Shaping a minibinder against the chromophore lyase CpcT/CpeT 3

The surface that this binder covers on chromophore lyase CpcT/CpeT 3, from Synechococcus sp., is a patch of strands bordered by loops, where aromatic side chains lie among basic ones. The binder is a helical miniprotein of 91 residues. All structures and binding effects described here are computed, and none is measured.

Target sequence: MSVSPQLAQLATWMAGHFNNLHQAIAEPVWFANIHVYQCPLPWSVFQGIGFYVEQLYDIYPDQPYRQRVIHLFETPDGIRIQNYALGSPEAYKCAGRDLGKLASLAAAELELLPGCAVQVEWTGSCYRGRSVPGKGCIVERKGRTTYLYSEFEIGADYFHSLDQGRDPETDQVVWGSLSGPFRFVKKQDFSCYLPRWS

Starting binder sequence: MSMNEEEYKKLLEEVGDIVLDMLEAGEDSKDVREKAVNELFDDPHEKYRADRSLRHLIAEWLKNKDSGKKSRKEWREYIVKIFKSVPPANY

Each candidate is made from, and compared with, the best design so far, called the template. Edits always refer to the binder.

Relative to the starting template, H56Y with Y78L gives a poorer predicted binder. Binder H56, in helix 3, rests against target V29, while binder Y78, in helix 4, has no stable partner. The candidate cannot be placed reliably, so contacts do not explain the loss.

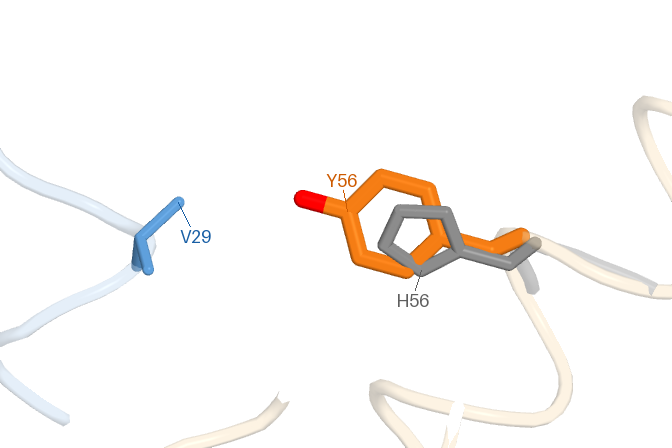
H56Y beside target V29, with the old binder overlaid on the new pose; old side chains are gray, new ones orange and target residues blue. Only one of the repeated predictions is pictured each time, with dashes for its possible hydrogen bonds; only those that persist from model to model count as bonds in the text.

Following N4S and P44E, the binder is predicted to bind far more strongly. Loop position 4 goes from grazing target K142 to lying against R144, and binder E44, in helix 3, settles on target Y60, which the proline only brushed. Binder K84 also gains a hydrogen bond to the backbone of target V173. Neither edit can be credited alone, and both enter the template.

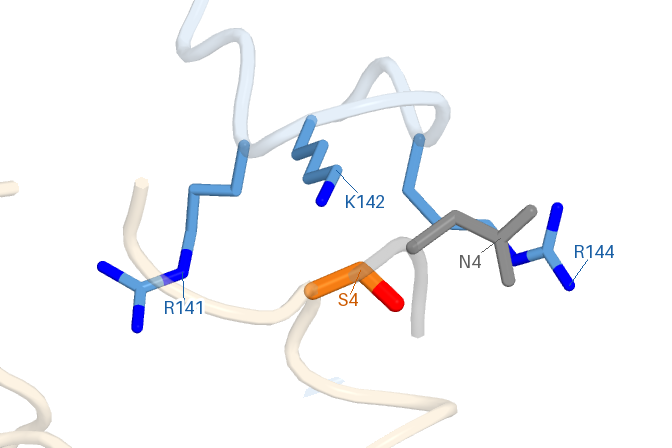
N4S near target R141, K142 and R144, with the old binder overlaid.

As for E6L with H45F, predicted binding ends up far worse. Binder E6, in helix 1, touches target R144. Binder H45, in helix 3, nestles among target Y57, Y60 and Y65 and hydrogen-bonds to the backbone of Q63 and P64. Phenylalanine lacks histidine's polar nitrogens, a possible cause, although the new pose is uncertain.

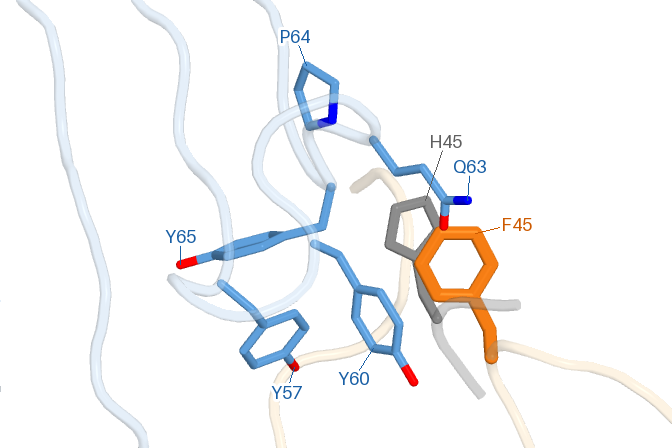
H45F among target Y57, Y60, Q63, P64 and Y65.

Once H45I and Y91F are made, the modelled interaction is severely undermined. Isoleucine removes the same polar ring, while the binder's terminal Y91 loses the hydroxyl that bonds to target Q55 and D163. No dependable pose emerges, and the two effects cannot be separated.

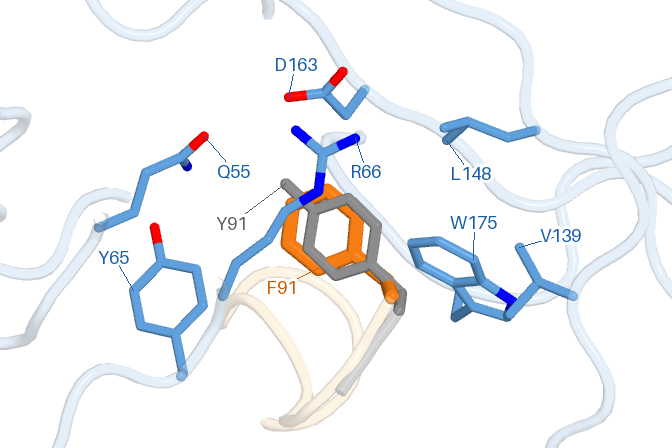
Y91F with target Q55, R66, L148, D163 and W175.

The predicted effect of Y48E, Y78L and Y91F is detrimental. Binder position 48, in helix 3, keeps target I59 but exchanges Y57 for Y60, and position 78 stays on target W30. The pose shifts, taking binder F91 to a largely hydrophobic group that includes target M14, I70 and F152. Glutamate may suit the aromatic patch less well than tyrosine, but that edit is not isolated.

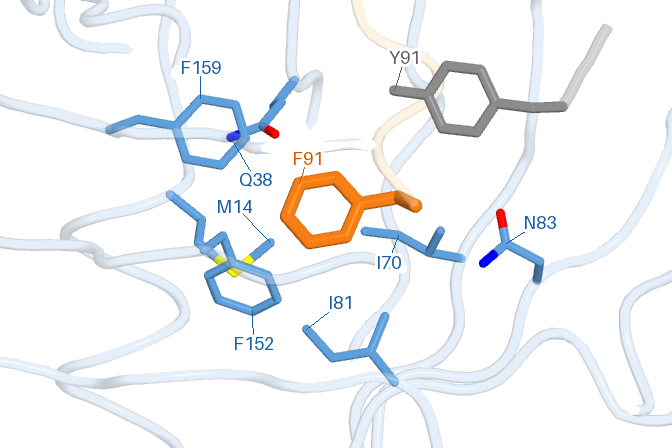
Y91F near target M14, I70, F152 and F159, with the old binder overlaid.

Relative to the template, S2D with Y91W gives a roughly equivalent predicted binder. Loop position 2 gives up a faint contact with target K142. In a shifted pose, binder W91 lies against target V118 and L148 and hydrogen-bonds to S150, perhaps offsetting the tyrosine's lost bonds. The template is kept.

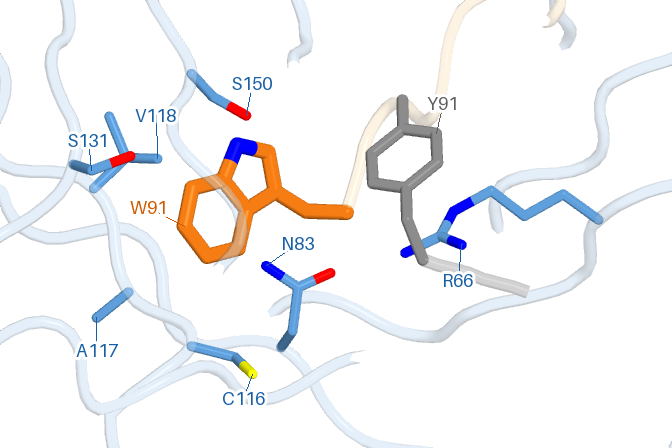
Y91W near target R66, V118 and S150, with the old binder overlaid.

Following R52M, A89E and Y91D, the binder is expected to bind more weakly. Binder R52, in helix 3, hydrogen-bonds to the backbone of target P28 and V29, whereas methionine finds no lasting contact. In the tail, E89 meets target Y65, but the short D91 loses the tyrosine's packing against target L148 and W175. The pose also moves and salt bridges to target R141 break, leaving several possible causes.

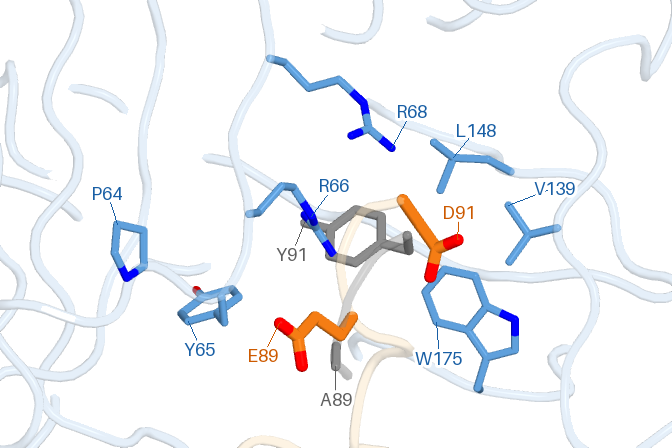
Y91D and A89E with target Y65, R68, V139, L148 and W175.

As for R52H with H56Y, the binder ends up binding better in the prediction. Binder H52 retains a hydrogen bond to the backbone of target P28 and contact with A32. Binder Y56 covers target P28 and V29, though without the histidine's hydrogen bond. Its broader ring may suit these nonpolar residues, but the pose shifts too, bringing binder E5 and Y8 onto target R144. Both edits are carried forward.

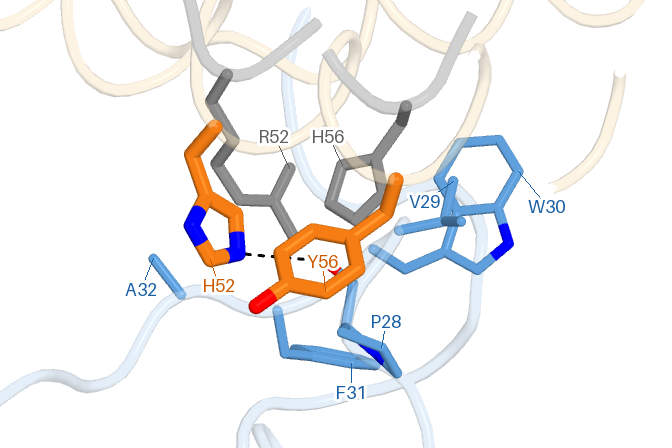
R52H and H56Y along target residues P28 to A32.

Once H45L and P88I are made, the computed interaction is greatly weakened. In the template, H45 bonds to the backbone of target Q63 and P64, and the tail's P88 fits against target V139, R141 and W175. Losing a polar ring and proline's rigidity could each matter, but there is no trustworthy pose to examine.

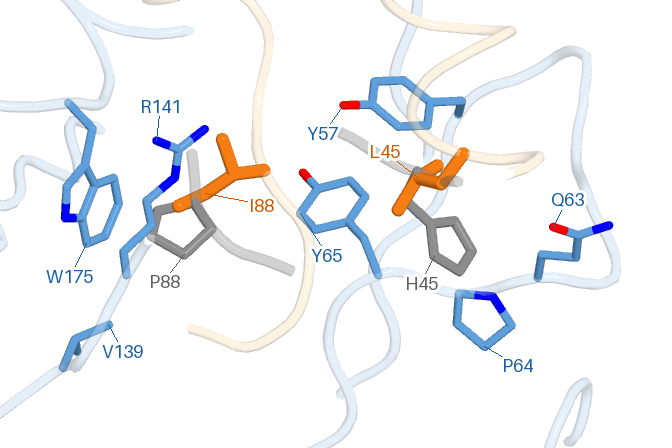
P88I and H45L with target Q63, P64, V139, R141 and W175.

The predicted effect of I82V with Y91E is neutral. Position 82, in helix 4, keeps target W30 but lets go of V29. Binder E91 holds none of the tyrosine's contacts, which suggests that the terminal side chain contributes less than its close packing implies. Neither edit is retained here.

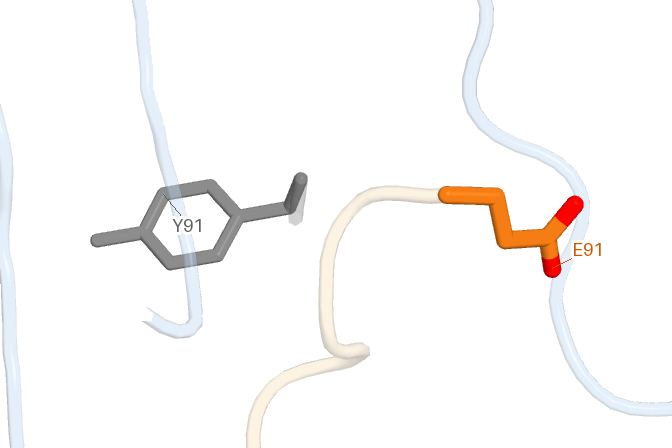
Y91E with the old binder overlaid and no target residue near enough to draw.

Relative to the template, E5L, Y78L and I82V make a slightly better predicted binder. Binder E5, in helix 1, sits near the like charge of target D167, whereas leucine packs against both D167 and R144, plausibly relieving repulsion. Binder L78 and V82 remain on target W30, and binder K9 gains a hydrogen bond to target Q172. All three edits pass into the template.

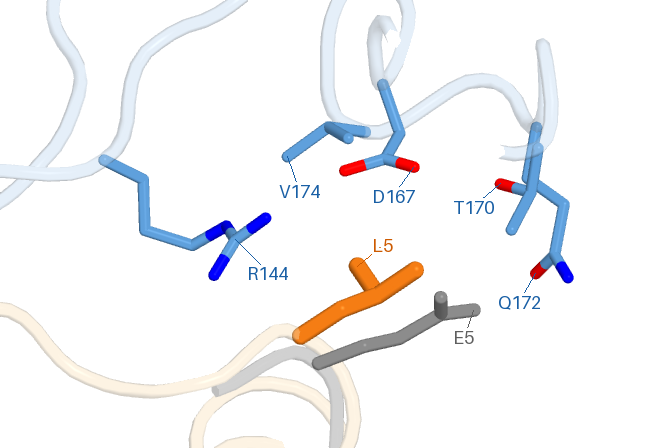
E5L among target R144, D167, T170, Q172 and V174.

Following K9N and Y56V, predicted binding is about as strong as before. The shorter N9, in helix 1, scarcely reaches target Q172, while binder V56 still covers target P28 and V29. A small nonpolar side chain thus seems sufficient at position 56. The template stands.

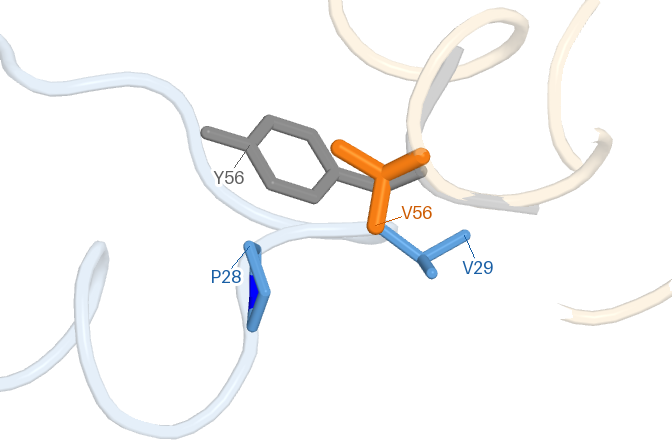
Y56V against target P28 and V29.

As for F41Y, L78K and Y91F, modelled binding ends up about the same, and the edits are left behind. Either ring at loop position 41 only skims target R141 and K142, and binder K78 still leans on target W30. Binder F91 keeps the tyrosine's packing without its bond to target D163, so the hydroxyl appears dispensable.

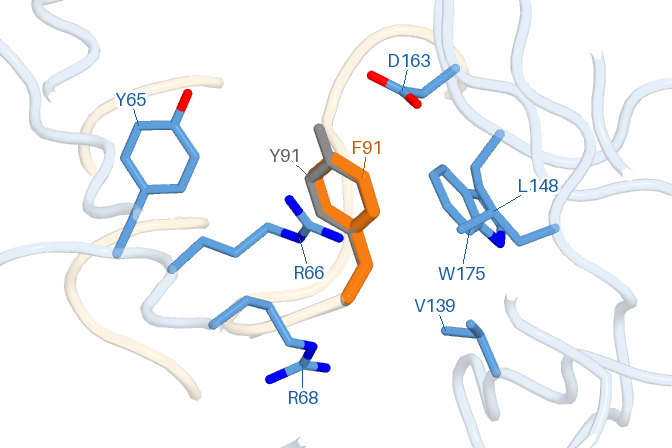
Y91F with target R66, V139, L148, D163 and W175.

Once Y8E, K84M and Y91W are made, the predicted interaction is preserved. Position 8, in helix 1, trades packing for salt bridges with target R141 and R144. Binder M84, in helix 4, loses the bond to target V173 but keeps its backbone bond with G176, and binder W91 takes over most of the tyrosine's packing. These exchanges may balance out, and the template is unchanged.

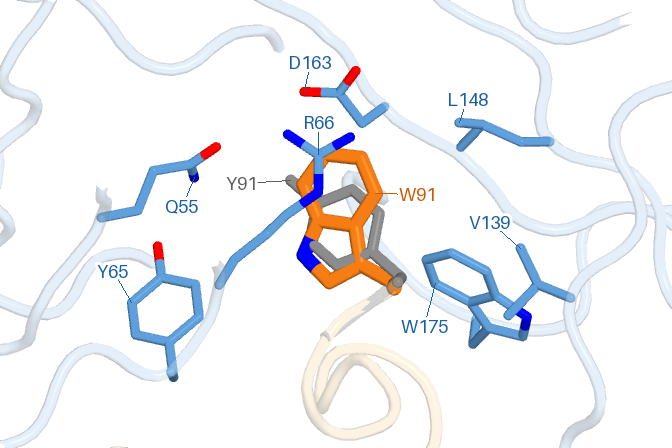
Y91W with target R66, L148, D163 and W175.

The computed effect of K9Q with S85Y is strongly detrimental. Binder Q9 loses target Q172. Binder S85, in helix 4, only grazes target W30, G176 and L178, whereas tyrosine presses against them and hydrogen-bonds to L178 and S179. The added contacts do not explain the loss, though bulk may disturb the neighbouring binder K84, whose bond to target V173 disappears.

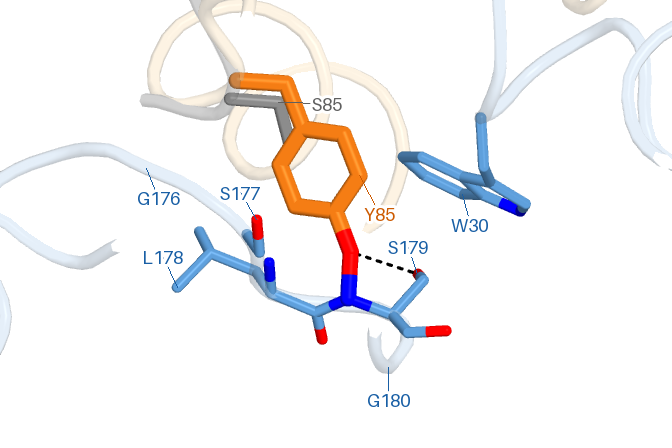
S85Y beside target W30 and residues G176 to G180.

Relative to the template, H45L, S85W and N90W make a far poorer predicted binder. Position 45 exchanges target Q63 for Y60, and binder W85 lies against target W30 and F31. The tail's N90 hydrogen-bonds to target Y65, Q67 and R68, but tryptophan leaves these for M14, F152 and F159. The new hydrophobic packing apparently cannot make up for the smaller, polar residues.

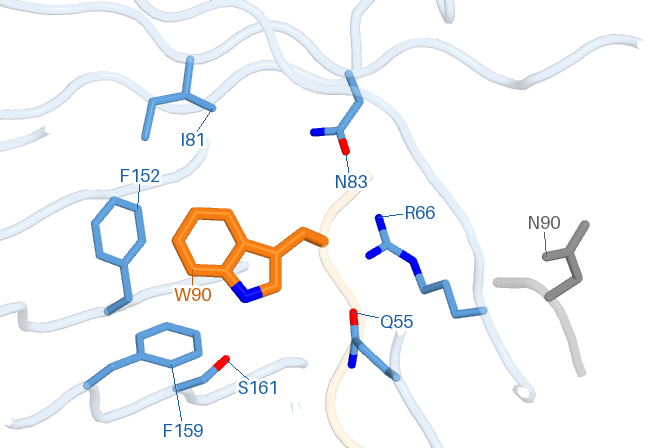
N90W near target R66, F152 and F159, with the old binder overlaid.

Following K9N, F41Y and R49G, the binder is expected to bind about as strongly as before. Position 9 loses its bond to target Q172, and position 41 stays peripheral. In helix 3, glycine gives up the arginine's bond to the backbone of target W30 and most contact with Y57, seemingly at little cost. The edits are not adopted.

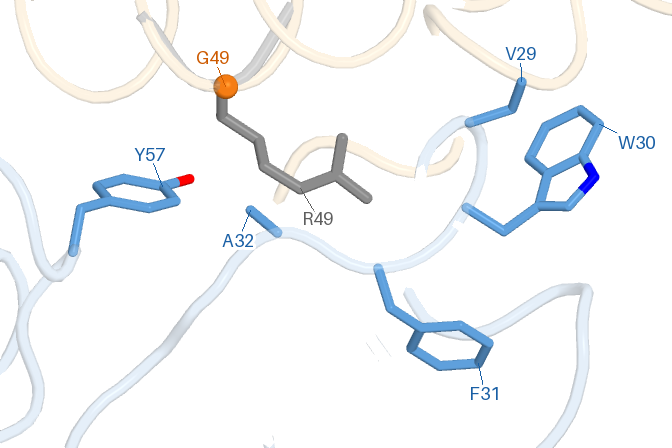
R49G near target V29, W30, F31, A32 and Y57.

The best design overall carries N4S, E5L, P44E, R52H, H56Y, Y78L and I82V. Its interface is confidently modelled, and it is predicted to bind far better than the start.

Final binder sequence: MSMSLEEYKKLLEEVGDIVLDMLEAGEDSKDVREKAVNELFDDEHEKYRADHSLRYLIAEWLKNKDSGKKSRKEWRELIVKVFKSVPPANY

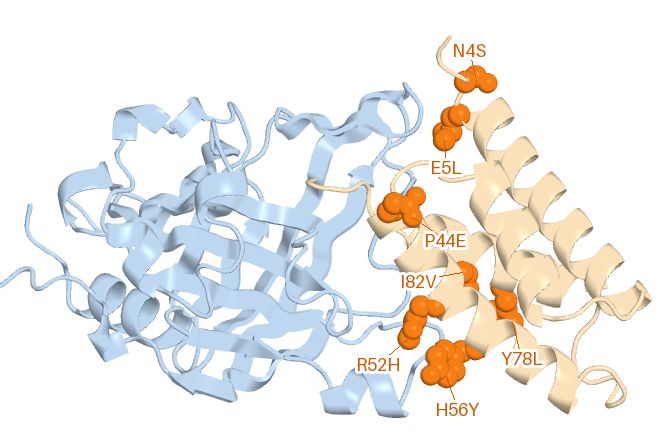
The final complex, with the target pale blue, the binder pale orange and side chains that differ from the start as orange spheres.

Since edits always come in groups, preferences at single positions remain inferences. In binder helix 3, the predictions favor glutamate at 44, histidine at 45 and tyrosine at 48 against the target patch around Y57, Y60 and Y65. They also favor a hydrogen-bond donor at binder position 52 and tyrosine or valine at 56, facing target P28 and V29. Near target R144 and D167, serine at binder position 4 and uncharged leucine at 5 fare well. The binder's tail appears to be held by proline at 88 and asparagine at 90, whereas positions 78 and 91 can accept varied side chains. The predictions argue most strongly against hydrophobic replacements for binder H45 and bulky aromatics at position 85, even where these add contacts.